Interviewer: The target is phosphoadenosine phosphosulfate reductase: MNVKEIVERHQRIALQFSGGKDSLALLYQMRPYWDRLTVYWLDTGDSFPETHELVEQLEQIVPHFERIEGRQPDVILAYGIPADIVPANATPIGIAAKGSGALIQDRYSCCMRSLMLPMHERMKADGITLVIRGQKASDRMRAPIKSGHVEDGIEYLFPLEGWDDSRVFAFLHEQGIALPRYYEVMRTSPDCMTCSAYWEDGRAAYLKRYHPEAYEEYQRRLNTISDATAEAITHFNMEIGG

The starting minibinder is: HKTLKELSFIEFWRQFLELDDAQIEFAKEYKKLKPGEKRKAEKKFIKKIRKNFPALVDDDTPEDEEDFFDFLN

The predicted pose of the binder on its target:
């Protein structure tokens, strides 16, 4: 793949930056092209303070940097807190039928409404024809597309798609690039600090230690999900003699 | 129209969110209905969703035999 040839055939080029290790490695890997591209960061409205600090530093050195104001708190208010499993009693129609309940949405709808669709809409609004992302083939959670894919008038390029995590860390170490503190504990770098769809990834421990008010909200969300599913789980166990 | 496996990733997400929005708008009206009005509204909604989102829903069961809450799952 010839990155120079691909970049040269596009006028409006976006690099989508999330603040995670892959997007940071991507940013520096693409340093020869910084004058040709715009770096876009979507601030979800629930981004880590550490990510804000990193972005403030990058804004001082990257020639073309744009922030997108995300509205995840508005999405949460309108559609519910995100979870892997949404019990029927926590859906809009289920609540309407019962007259009460806590609203919960599936994690993919939350991410799509809060991050992916606003970013895509901004790409279209700005006339972007090339999107550059730090997605790797080794990622467990990746879009099922490869470099050269064209959708909705946009070509996609994934310069790191052949990399694994160890190569990303080695590159950053070699370049002397510091990662946000949450990488000391967490194995994932989700955009939203209090996302209730992520567990067993070090988030609870990190928030409890460094962001206790955020931990209280995270805990409240997980308790809400647990309460909403408790009746169904009890019924499952009774049905099978458990 | 396209089947589920013919949808691109972006097309799937757009339809999924549009279906989700349709359910939310229906819930606003459903909340206002008297018990005797709900079954007719449910049948009408099932028909609308099957028409507008054929790649995302199973349409084998007649709407007058369909359990509304099973349909939503």
């Amino acid at each position: 793949m010839n990155v120079k040839e691909i970049v040269e055939r596009h006028q409006r080029i976006a690099l989508q930056f999330s603040g995670g290790k892959d997007s940071l490695a991507l940013l520096y890997q693409m340093r020869p092209y910084w004058d040709r591209l715009t770096v876009y960061w979507l601030d979800t409205g629930d981004s880590f303070p550490e990510t804000h600090e990193l972005v403030e530093q990058l804004e001082q050195i990257v020639p073309h940097f744009e922030r997108i104001e995300g509205r995840q708190p508005d999405v949460i208010l309108a559609y519910g807190i995100p979870a892997d499993i949404v019990p029927a009693n926590a859906t809009p129609i289920g609540i309407a039928a019962k007259g009460s309940g806590a609203l919960i949405q599936d994690r993919y709808s939350c991410c799509m409404r809060s991050l992916m669709l606003p970013m895509h809409e901004r790409m279209k609004a700005d006339g972007i024809t090339l999107v550059i992302r730090g997605q790797k083939a080794s990622d467990r959670m990746r879009a099922p597309i490869k470099s050269g894919h064209v959708e909705d008038g946009i070509e996609y390029l994934f310069p790191l798609e052949g990399w694994d995590d160890s190569r990303v860390f080695a590159f950053l170490h070699e370049q002397g690039i510091a990662l946000p503190r949450y990488y000391e504990v967490m194995r994932t770098s989700p955009d939203c600090m209090t996302c209730s769809a992520y567990w067993e990834d070090g988030r609870a421990a990190y928030l409890k230690r460094y962001h206790p008010e955020a931990y209280e909200e995270y805990q409240r969300r997980l308790n809400t999900i647990s309460d909403a599913t408790a009746e169904a789980i009890t019924h499952f166990n009774m049905e099978i003699g458990g | 129209h396209k089947t589920l496996k013919e949808l691109s990733f972006i097309e799937f997400w757009r339809q999924f969110l549009e279906l989700d929005d349709a359910q939310i708008e229906f819930a606003k009206e459903y909340k206002k209905l008297k018990p005797g009005e709900k079954r007719k509204a449910e049948k009408k909604f099932i028909k609308k969703i099957r028409k507008n989102f054929p790649a995302l829903v199973d349409d084998d069961t007649p709407e007058d035999e369909e359990d509304f809450f099973d349909f939503l799952n």

Designer: All structures and outcomes here are computed predictions, untested by experiment.

Interviewer: Tell me whether the design with F9I and A27S gains or loses affinity for the target.

Designer: It loses predicted affinity, so the starting design remains the parent, the one to beat. In the binder's first helix, Phe9 rests against target Met116 and Pro144, and Ala27 against target Pro92 and Ile93. With both replaced, no reliable binding arrangement emerges. Either could disturb a nonpolar contact, and their effects can't be separated.

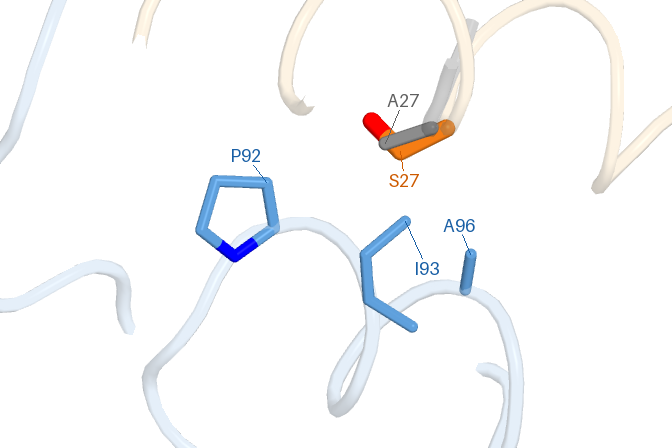
A27S, with the old side chain in gray, the new one in orange, and target Pro92, Ile93 and Ala96 in blue. Each close-up shows one of several predicted models, with close polar atoms joined by dashes; the description keeps to bonds found in a majority of the models.

Interviewer: Is W13I a neutral change as far as binding goes?

Designer: No, it's predicted to be detrimental, and it is dropped. Binder Trp13, also in the first helix, lies against target Tyr108 and Met112. The isoleucine design can't be placed with confidence, perhaps because the smaller side chain cannot cover that surface.

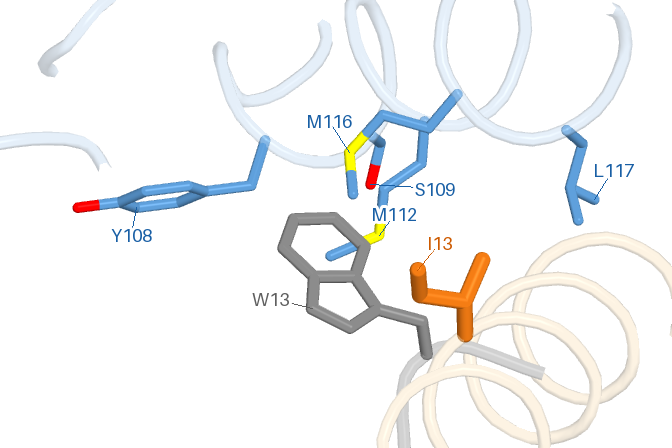
W13I, with target Tyr108, Ser109 and Met112.

Interviewer: I'd welcome your opinion on whether F68S pushes affinity up or down.

Designer: Neither direction, the prediction suggests, so the parent stays. Neither residue at this third-helix position keeps steady contact with the target. Binder Arg14 loses its salt bridge to target Asp152, and binder Phe69 leaves target Ile93 and Ala97, apparently at little cost.

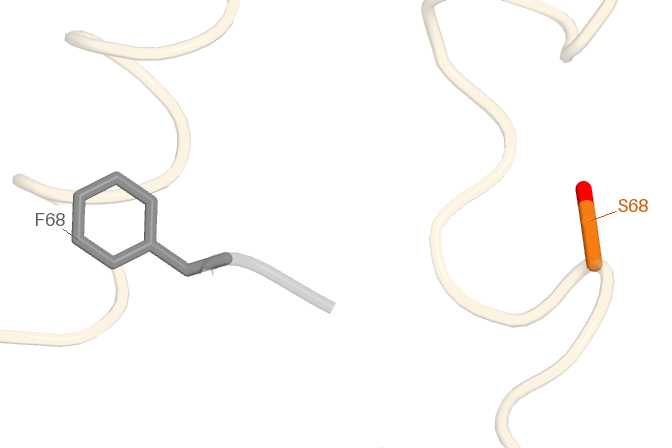
F68S, with the old binder laid onto the new pose and no target residue close enough to draw.

Interviewer: Does the L17K design gain or lose affinity?

Designer: It's predicted to lose affinity, and leucine stays. Binder Leu17 nestles among target Ser109, Met112 and Arg113, with a backbone hydrogen bond to that arginine. With lysine, the binder's placement becomes uncertain. A positive charge probably suits neither the nonpolar contact nor the neighbouring arginine.

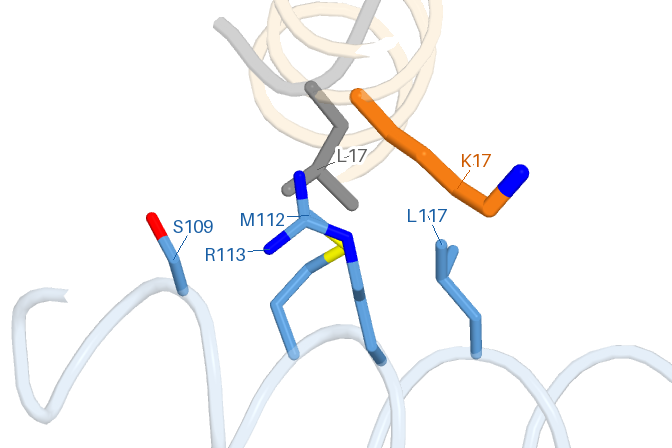
L17K, with target Ser109, Met112, Arg113 and Leu117.

Interviewer: Are S8T and Q23G together neutral for binding?

Designer: No, they're predicted to be beneficial, and this becomes the parent. In a binder loop, Thr8 keeps serine's hydrogen bond and contact with target Glu151. In the first helix, Gly23 only grazes target Ile93, where glutamine made fuller contact. The binder shifts: its Leu72 reaches target Ala97, while its Phe9 leaves target Pro144 and its Ile10 leaves target Glu151. The new seating may help, but neither replacement can take sole credit.

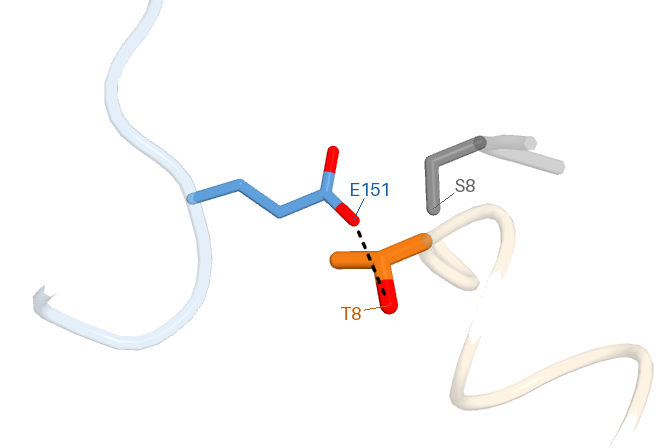
S8T, with target Glu151.

Interviewer: Would you say K48F pushes affinity up or down?

Designer: Down, in the prediction, so it isn't kept. Position 48, in the binder's second helix, has no lasting target contact with either side chain. Elsewhere, binder Leu72 leaves target Ala97, while binder Phe9 gains a backbone hydrogen bond to target Glu151 and binder Ala27 meets target Pro92 and Ile93. These contacts don't explain the decline.

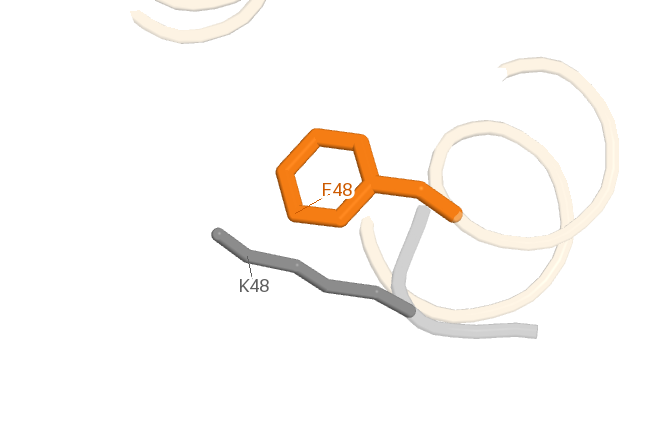
K48F, with no target residue close enough to draw.

Interviewer: Tell me whether the D20E design gains or loses affinity.

Designer: It gains predicted affinity and becomes the parent. Both aspartate and glutamate at this first-helix position form a salt bridge with target Arg113. Glutamate is one carbon longer, which may let the charges meet more comfortably.

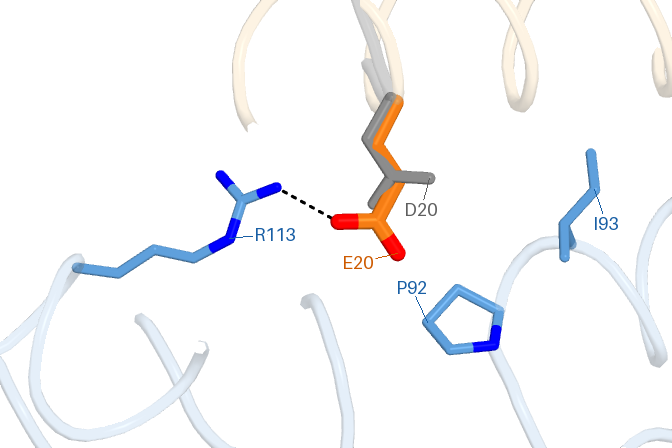
D20E, with target Pro92, Ile93 and Arg113.

Interviewer: Is I10K with K31M a neutral change?

Designer: No, it's predicted to be severely detrimental, and the parent stays. In its first helix, Ile10 touches target His120, and Lys31 donates a hydrogen bond to the backbone of target Ala96. The new design finds no convincing placement. Lysine puts a charge where a nonpolar side chain sat, and methionine cannot make that hydrogen bond, so either could contribute.

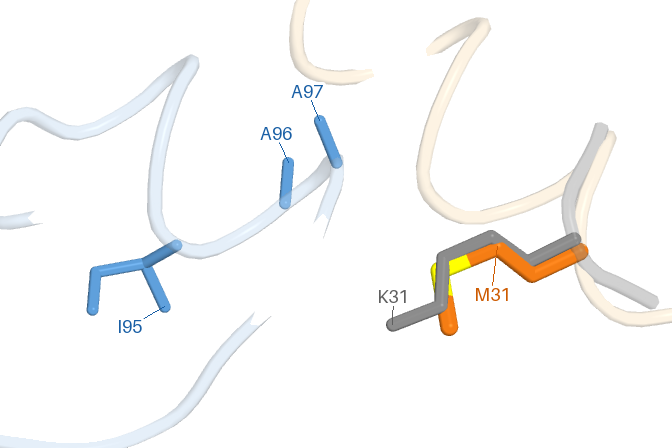
K31M, laid onto the parent's pose, with target Ile95, Ala96 and Ala97.

Interviewer: In your opinion, does R14L move affinity up or down?

Designer: Down, as modelled, so arginine stays. In this parent, binder Arg14 forms a salt bridge from the first helix to target Glu121. Leucine trades that for contact with target Leu117, which seems not to repay the lost charge pair.

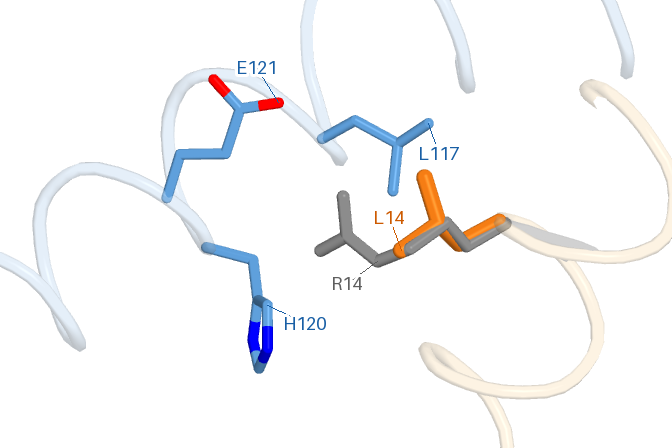
R14L, with target Leu117, His120 and Glu121.

Interviewer: Does the design with I49V and D64Y gain or lose affinity?

Designer: It's predicted to gain, and both replacements carry forward. They lie in the binder's second and third helices, and neither position consistently touches the target before or after. New contacts appear elsewhere: binder Ile10, Phe68 and Phe71 meet target Leu117, Ile93 and Ala88, respectively. The helices may settle differently, though which replacement matters is unknown.

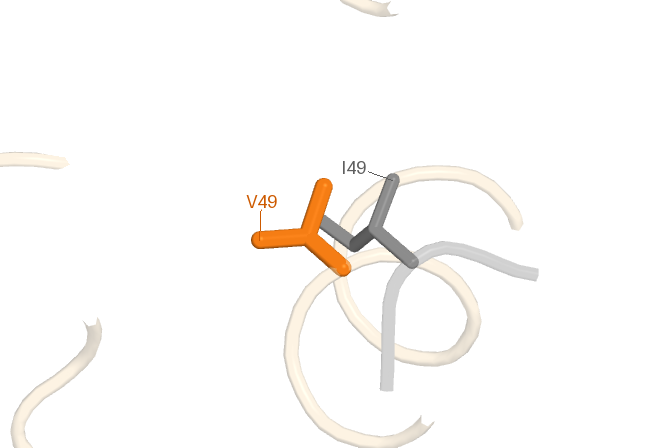
I49V, with no target residue close enough to draw.

Interviewer: As far as binding goes, is F9H with I24W neutral?

Designer: No, the predicted loss is large, and both are discarded. Binder Phe9 contacts target Met112 and Pro144, while Ile24, further along the same helix, fits against target Tyr79, Pro92 and Ile93. No dependable complex is predicted afterwards. Histidine may be too polar, tryptophan too bulky, or both.

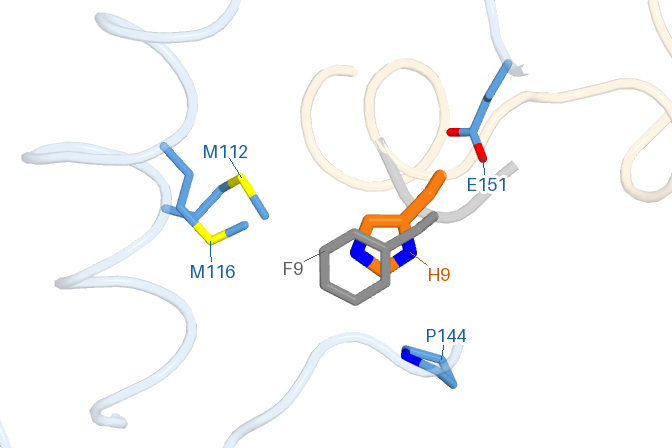
F9H, with target Met112, Met116, Pro144 and Glu151.

Interviewer: Which way does F9N alone push affinity?

Designer: Down, by prediction, so phenylalanine stays. Binder Asn9 makes a backbone hydrogen bond to target Glu151 but gives up the ring's contacts with target Met112 and Pro144. Binder Ile10 also leaves target Leu117, while binder Lys28 meets target Ala96. A large nonpolar ring seems preferred here, which fits the paired designs containing isoleucine or histidine too.

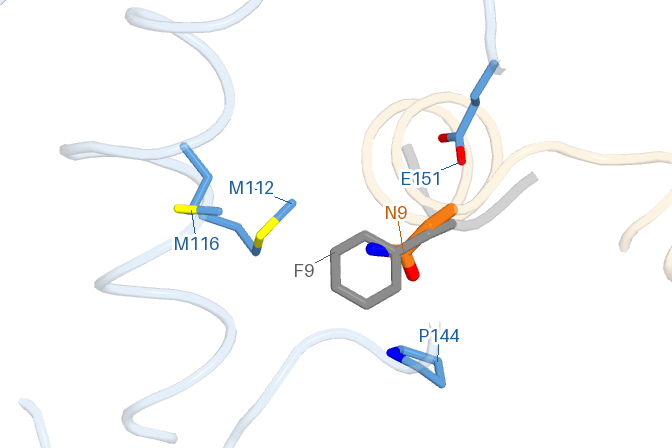
F9N, with target Met112, Met116, Pro144 and Glu151.

Interviewer: Tell me whether the W13Y design gains or loses affinity.

Designer: It loses computed affinity, and the parent stands. Tyrosine keeps tryptophan's contacts with target Tyr108, Ser109 and Met112, and adds hydrogen bonding to Ser109. However, binder Thr8 and Ile10 lose their hydrogen bonds to target Glu151, and Ile10 moves from target Leu117 to Met112. Together with W13I, this suggests that tryptophan's broad ring system seats the helix better than smaller side chains do.

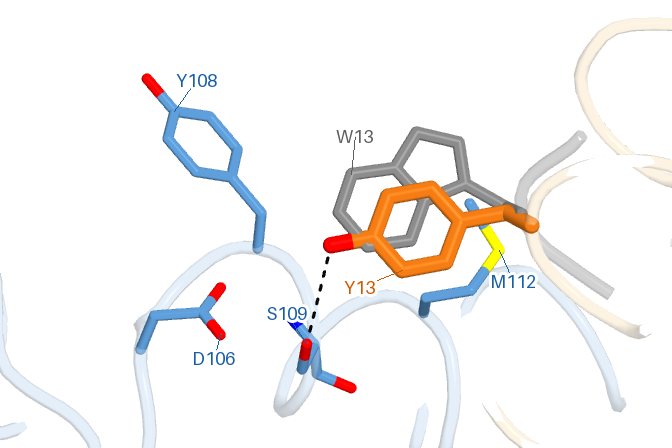
W13Y, with target Asp106, Tyr108, Ser109 and Met112.

Interviewer: Is D60I neutral for binding?

Designer: No, it's predicted to be beneficial, giving a new parent. This binder loop position makes no persistent target contact as either residue. Binder Phe71 gains contact with target Asn89, while binder Phe68 leaves target Ile93. The loop might reposition the third helix, but the contacts offer no clear explanation.

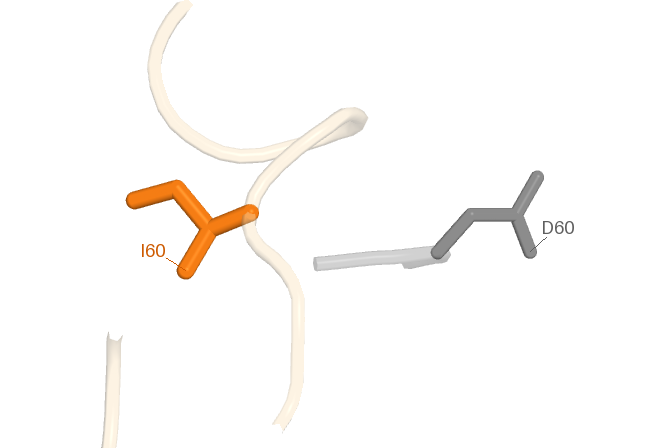
D60I, with the old binder laid onto the new pose and no target residue close enough to draw.

Interviewer: I'd welcome your view on whether E20W with L72W pushes affinity up or down.

Designer: Far down, in the prediction, so neither is kept. Binder Trp20 leans on target Tyr79 and Pro92 but forfeits the salt bridge to Arg113. In the third helix, Trp72 loses leucine's light touch on target Ile93 and Ala97. The binder shifts, bringing its Arg14 near the like charge of target Lys124 and breaking its Lys31 hydrogen bond to target Ala96. The lost salt bridge is a plausible cause, though it isn't isolated.

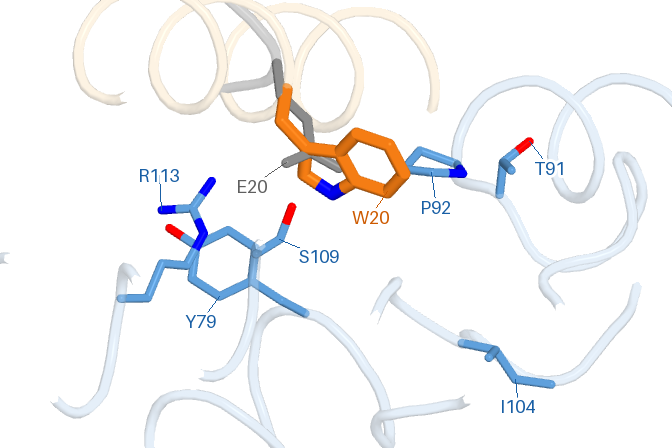
E20W, with target Tyr79, Pro92 and Arg113.

Interviewer: Which design comes out best overall?

Designer: The one carrying S8T, D20E, Q23G, I49V, D60I and D64Y. It is predicted to bind far better than the start, with a confidently modelled interface.

Its sequence is: HKTLKELTFIEFWRQFLELEDAGIEFAKEYKKLKPGEKRKAEKKFIKKVRKNFPALVDDITPEYEEDFFDFLN

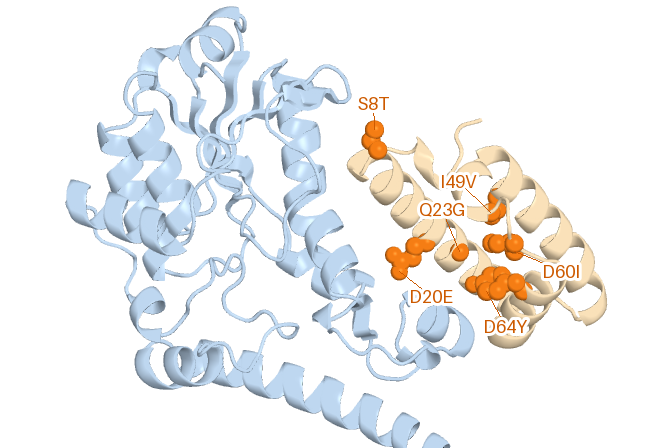
The whole final complex, with the target in pale blue, the binder in pale orange, and side chains that differ from the start as orange spheres.

Interviewer: What does this target want from a binder?

Designer: The predictions favor a nonpolar face on the first helix. Binder Phe9 covers target Met112 and Met116, and binder Trp13 covers target Tyr108, Ser109 and Met112. Aliphatic side chains complete that face: Ile10 against target Leu117 and His120, Leu17 against target Ser109, Met112 and Arg113, and Ile24 against target Tyr79, Pro92 and Ile93. From the third helix, Phe71 adds a ring against target Ala88, Asn89 and Gly94.

They also favor polar partners around that face. Binder Glu20 and Asp21 pair with target Arg113, with glutamate preferred to aspartate at 20. Binder Thr8 hydrogen-bonds to target Glu151, and binder Lys31 to the backbone of target Ala96.

They argue against smaller or more polar side chains at binder positions 9 and 13, lysine at 17, and leucine in place of Arg14. Lysine at 10 and tryptophan at 20 or 24 are suspect, but appear only in paired replacements. Positions without target contact also matter, in either direction, and an added hydrogen bond doesn't guarantee better predicted binding.